# Shaping a minibinder against a Campylobacterales transcriptional regulator

The target was a predicted transcriptional regulator from Campylobacterales.

Target sequence: MYKIENEAFVCPMEVTLHILNDKWKMFIVYALLDGPRRFKDICEKFPKITQKTISQKLKELEAAHMVNRVVYPQVPPKVEYSLSETGKRIEPMVKAMFDFGVFYAETYGCVE

Starting minibinder sequence: MSLKEELKKIVKILRDAADEAHKKGLISEDEYDAYFDIKNRIFYNADDDKLDEYAIELKFIYIALNEKYPERLEPYKEFLEEFFQ

Co-folded model of the target and the binder:
């Protein structure tokens, strides 16, 4: 039995799915694998989703200890998002998901 | 008026100045990004436990905008500086 806050899970895979419970969280984590990014940079990578949604997902990833929002105290403040040490541990999984998606699409779909 | 509602009011006041300053090249992309990040946080994802931190971020954004585009903020200067005091 695995417990996160008020949720209980039998399979540890359910913990991971709970933390990354939608595709946009996964995409944001993938974008941060190469290092810190500003909010604008993240938004530019995902033009199909709104700034509201990206901001919401970033806040949820922060609360899940996956992402750090770092504010540098200057005028104006510099704000960067980066994977936490915990968040960095997801890199093999996210890359494998990406690779399988490519394989599946090339085999059964269409790459355009 | 709650602190959250006051912060939303301040973001609305800063919005036109930030957008205009950005269009005119008076502030950098990094400066505009800092405003853009915090406005989305305040309007859509405000955490009641972090409102004081957000106020500090807005204060620094106001200082930067008032340095680069003071005439646009002049009608609001007394209110904003009293709030950020």

Nothing was measured experimentally; all structures and effects on binding are computational predictions.

## Along the binder's second helix

Step 1 put glutamine in place of Tyr44 and was predicted to be neutral. The tyrosine had rested against target Lys52; glutamine hydrogen-bonded to that residue's backbone and touched target Gln56, while binder Asn40 lost its hydrogen bond to target Gln51. These changes may have cancelled out. The starting design remained the template, the best design so far and the basis for the next step.

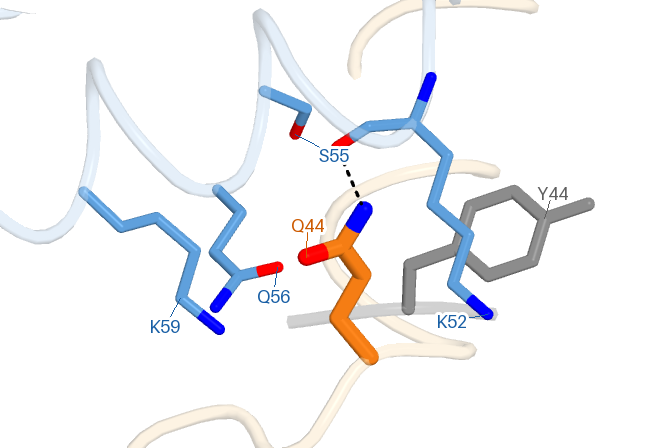
Glutamine in place of Tyr44, with the old side chain gray, the new one orange, and target Lys52, Ser55, Gln56 and Lys59 blue. Throughout, dashed lines are the polar contacts of just the one model drawn; the text counts only contacts that most of the models share.

Step 2 combined aspartate in place of Glu29, phenylalanine in place of Asp37 and glutamate in place of Arg41. The modelled interaction got far weaker. The original residues had formed salt bridges with target Lys40, Arg69 and Glu62, respectively, and the mutant could not be placed reliably. Removing one charge and reversing another plausibly spoiled this pairing, although no mutation was tested alone.

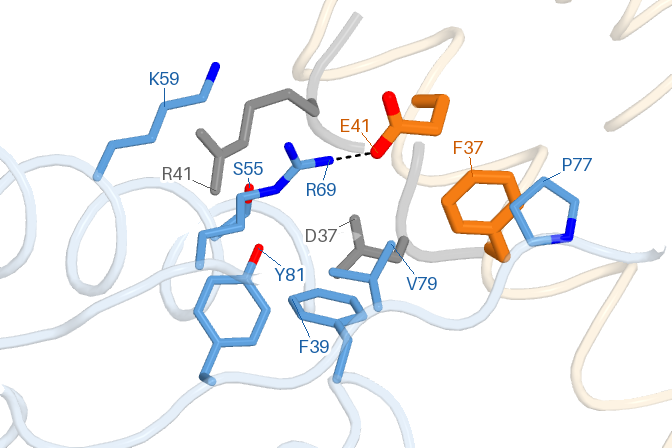
Phenylalanine in place of Asp37 and glutamate in place of Arg41, near target Phe39, Lys59, Arg69 and Tyr81.

## The binder's third helix

Glutamine in place of Ile61, in step 3, left predicted binding about the same and was not kept. Both side chains lay against target Pro77, suggesting that this contact did not require a hydrophobic residue.

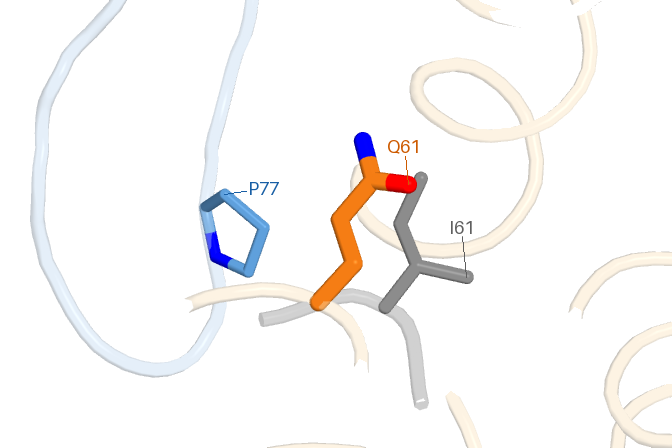
Glutamine in place of Ile61, beside target Pro77.

Step 4 introduced glutamate in place of Asp30 on the second helix, with tyrosine in place of Glu57 and leucine in place of Ile61 on the third. Together they were predicted to diminish binding severely. Asp30 had paired with target Arg38, Glu57 had paired with target Arg69, and Ile61 had touched target Pro77. No trustworthy complex emerged to show what replaced these contacts.

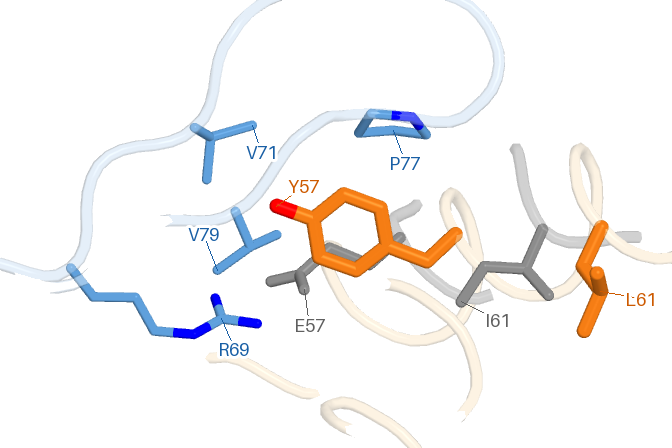
Tyrosine in place of Glu57 and leucine in place of Ile61, with target Arg69, Val71, Pro77 and Val79.

Step 5 tested tyrosine in place of Glu57 alone. It was predicted to be strongly deleterious, again with no dependable binding arrangement. The glutamate had lain against target Val71 while forming its salt bridge to target Arg69, a role that a bulky, uncharged ring presumably could not fill. This mutation was sufficient to account for step 4.

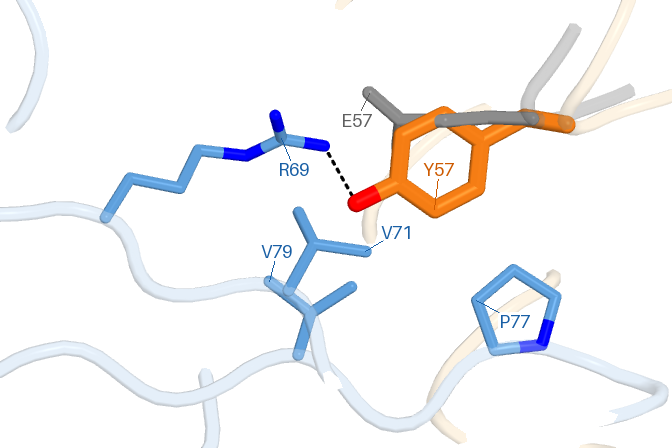
Tyrosine in place of Glu57, near target Arg69 and Val71.

## Around target Arg69 and Tyr81

In step 6, the second helix received serine in place of Asn40, histidine in place of Arg41 and phenylalanine in place of Tyr44. The modelled interaction got weaker. Serine kept contact with target Phe39 but lost target Gln51, and phenylalanine still met target Lys52. Histidine touched target Arg69 but lacked arginine's salt bridge to target Glu62 and hydrogen bond to target Tyr81. The missing polar bonds were a likely cause.

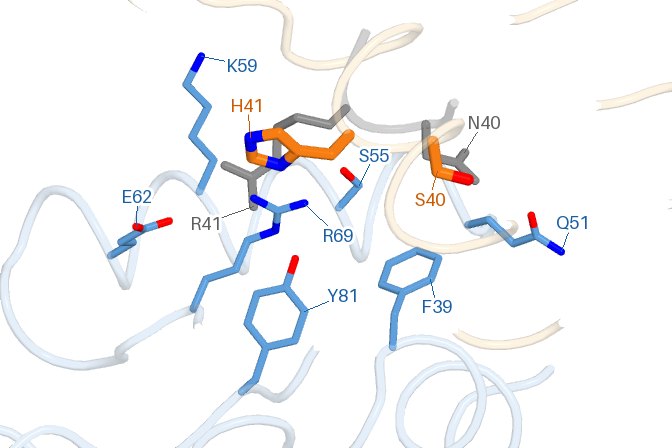
Histidine in place of Arg41 and serine in place of Asn40, with target Phe39, Gln51, Glu62, Arg69 and Tyr81.

Step 7 brought glutamate in place of both Asp30 and Asp37, and isoleucine in place of Phe60. The set was predicted to boost binding and became the template. Glu30 touched target Arg38 without the former salt bridge, while the longer Glu37 kept its bonds to target Arg69 and Tyr81 and also reached target Val79. On the third helix, Ile60 added Val75 to that position's contacts with Pro73 and Pro77 in a target loop, and binder Tyr35 and Ile38 also settled against Pro77. Better nonpolar packing may have helped, but no single mutation could be credited.

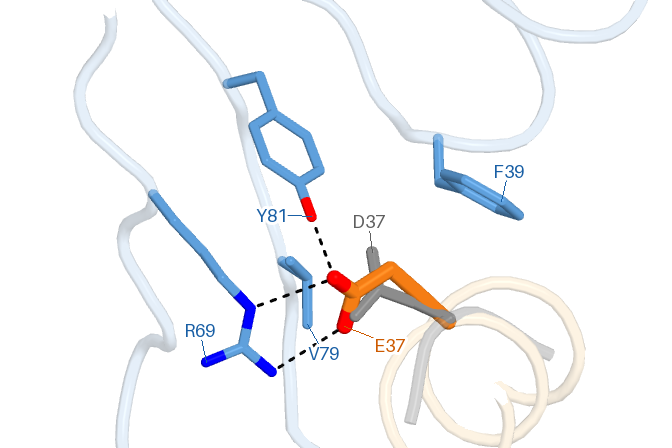
Glutamate in place of Asp37, among target Phe39, Arg69, Val79 and Tyr81.

With isoleucine in place of Arg41, step 8 was predicted to diminish binding drastically. The arginine had bonded to target Glu62 and Tyr81, and the mutant found no convincing position on the target. Those bonds apparently outweighed any repulsion from nearby target Arg69, and a short hydrocarbon side chain could supply neither.

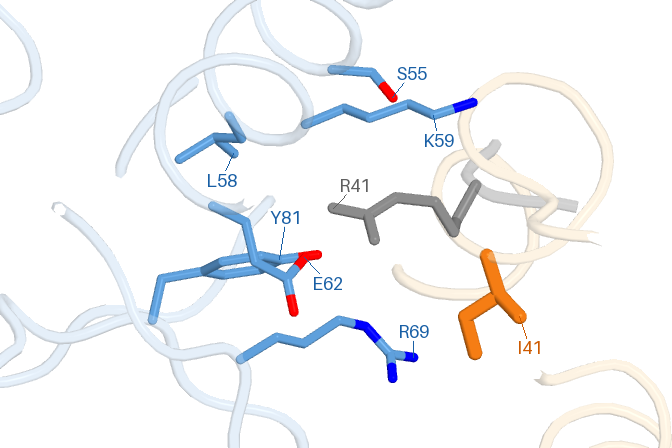
Isoleucine in place of Arg41, with target Lys59, Glu62, Arg69 and Tyr81.

Step 9 put aspartate in place of each of Glu29, Glu30 and Glu37, and the modelled interaction weakened. Asp29 grazed target Arg38 instead of target Lys40, Asp30 regained its salt bridge to Arg38, and Asp37 kept its polar bonds but no longer reached target Val79. Binder Tyr35 and Ile38 also lost their contacts. Shorter reach may have mattered, though at which position was unclear.

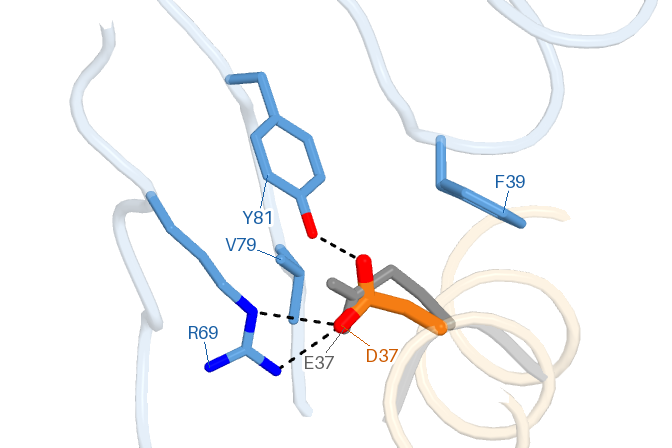
Aspartate in place of Glu37, near target Phe39, Arg69, Val79 and Tyr81.

## The target's helices and proline-rich loop

Step 10 combined methionine in place of Phe36, aspartate in place of Tyr44 and, in the adjoining binder loop, glutamate in place of Asn45. This was predicted to be deleterious. Asp44 gained a salt bridge to target Lys52, but Met36 lost the ring's contact with target Phe39, and Glu45 gave up a hydrogen bond to target Ser55 and contact with target Gln56. The added charge pairing seemingly could not offset the losses.

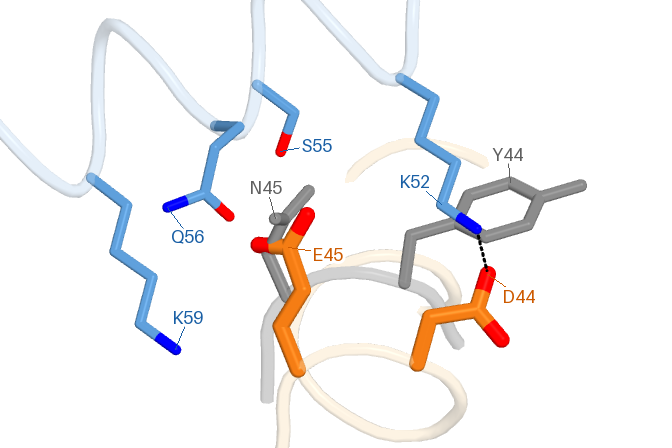
Glutamate in place of Asn45 and aspartate in place of Tyr44, along target Lys52, Ser55, Gln56 and Lys59.

Glutamate in place of both Phe36 and Ile60, together with phenylalanine in place of Tyr44, made the modelled interaction weaker in step 11. Phe44 stayed against target Lys52, but Glu36 only brushed target Phe39 and Gln51, and Glu60 retained just Pro77 of the target loop. Carboxylates probably suited the aromatic ring and nonpolar loop poorly.

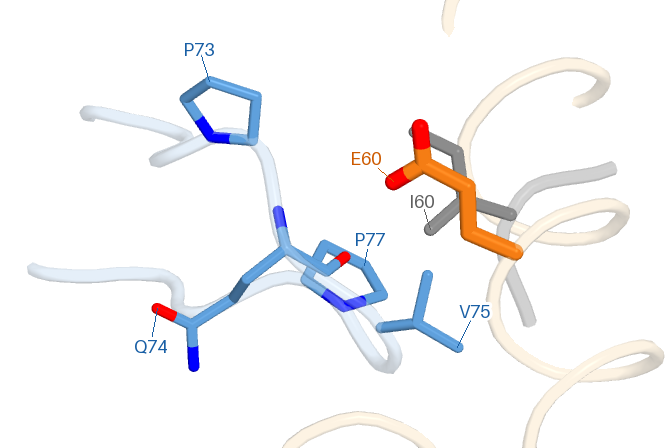
Glutamate in place of Ile60, beside target Pro73, Gln74, Val75 and Pro77.

Step 12 used aspartate in place of Glu37, phenylalanine in place of Arg41 and tyrosine in place of Ile60, and was predicted to be highly deleterious. Tyr60 kept the loop contacts and added target Gln74. However, Phe41 could not pair with target Glu62, Asp37 made no salt bridge to target Arg69, and neither hydrogen-bonded to target Tyr81. Aspartate had made its bonds in other designs, so losing Arg41 was the likelier cause.

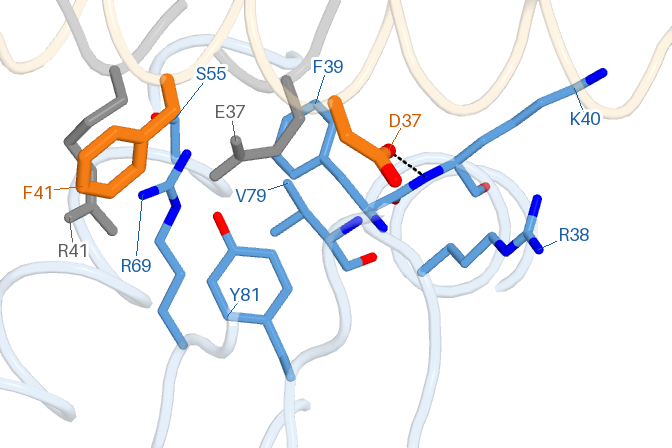
Aspartate in place of Glu37 and phenylalanine in place of Arg41, with target Phe39, Arg69, Val79 and Tyr81.

Alanine in place of Ile60, the sole mutation in step 13, was predicted to diminish binding. It touched target Pro77 but fell short of target Pro73 and Val75, and the contacts of binder Tyr35 and Ile38 disappeared. The loop appeared to need more nonpolar surface than a methyl group offered.

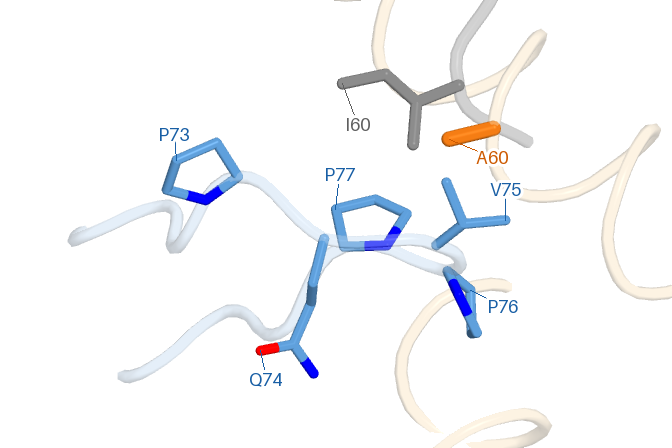
Alanine in place of Ile60, beside target Pro73, Val75 and Pro77.

## Target Phe39 and the neighbouring loops

Step 14 placed leucine in place of Phe36 on the second helix. The modelled interaction got stronger, and the mutation joined those from step 7 in the template. Leucine only skimmed target Phe39 and Gln51, where the ring had sat more closely, while binder Asn40 gained contact with Gln51. The contacts did not readily explain the improvement.

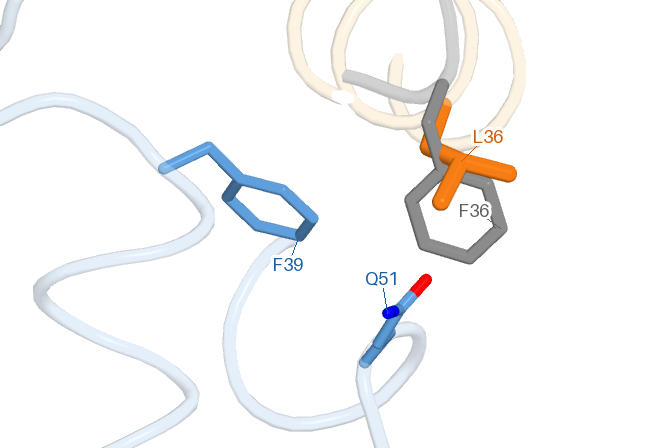
Leucine in place of Phe36, near target Phe39 and Gln51.

Step 15 combined aspartate in place of both Glu30 and Glu37 with alanine in place of Glu31. This was predicted to be beneficial and gave a new template. Asp30 recovered the salt bridge to target Arg38, Asp37 kept its polar bonds, and Ala31 met target Pro77 where glutamate had met target Pro76. Binder Leu36 closed against target Phe39, whose backbone gained a hydrogen bond with binder Asp33.

The contacts of binder Tyr35 and Ile38 vanished, so they were evidently dispensable. Since step 9 had included the same two aspartates, the difference might have come from removing a charge beside the target's prolines, from keeping Glu29, or from having Leu36 present.

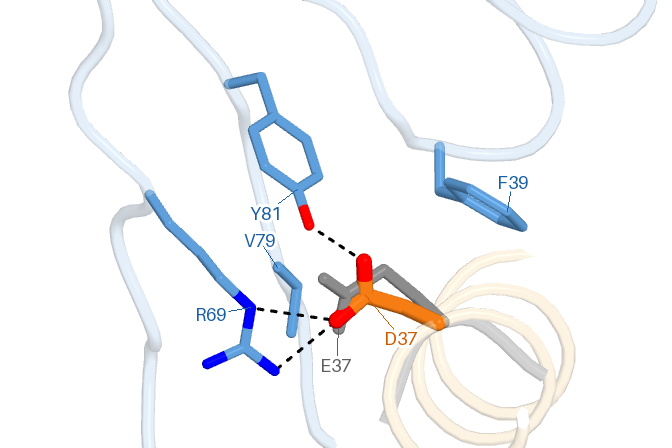
Aspartate in place of Glu37, with target Phe39, Arg69, Val79 and Tyr81.

In step 16, leucine in place of Ile63 on the third helix was predicted to be neutral, and the template stood. Either isomer rested against target Val75, apparently offering a similar nonpolar surface.

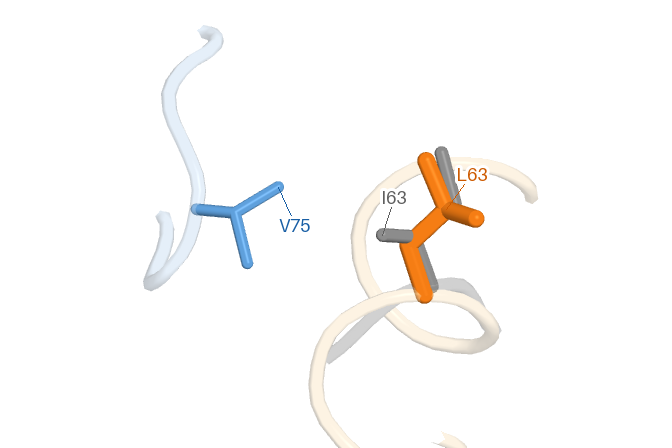
Leucine in place of Ile63, beside target Val75.

## The interface as a whole

The best design came from step 15 and was predicted to bind far better than the start. With positions 30 and 37 back to aspartate, it differed only by alanine in place of Glu31, leucine in place of Phe36 and isoleucine in place of Phe60.

Final sequence: MSLKEELKKIVKILRDAADEAHKKGLISEDAYDAYLDIKNRIFYNADDDKLDEYAIELKIIYIALNEKYPERLEPYKEFLEEFFQ

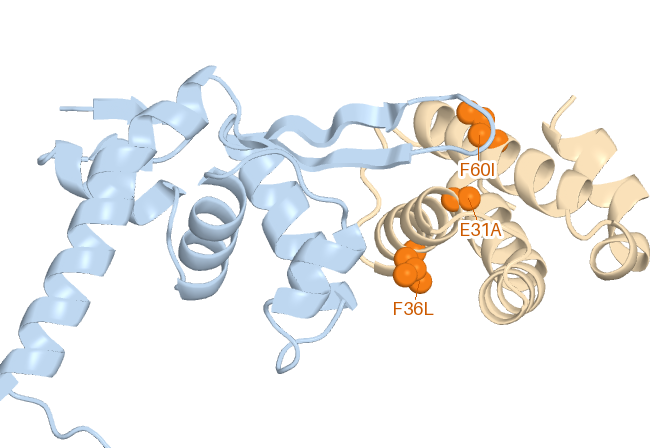
The final complex, with the target pale blue, the binder pale orange and the side chains that differ from the start as orange spheres.

The predictions favored a charged centre: binder Glu57 and an acidic residue at 37 paired with target Arg69, binder Arg41 paired with target Glu62, and positions 37 and 41 hydrogen-bonded to target Tyr81. Around it, the best design kept Glu29 and Asp30 opposite target Lys40 and Arg38, and Asn40 and Asn45 bonded to target Gln51 and Ser55, although these were never varied alone.

At the nonpolar surfaces, the predictions favored medium-sized aliphatic side chains on the binder: leucine at 36 against target Phe39, isoleucine at 60 against the proline-rich loop, and either at 63. Alanine at 31 also fitted beside that loop. They argued against replacing Arg41 or Glu57, against trimming position 60 to alanine and, less certainly, against acidic side chains at 36 or 60.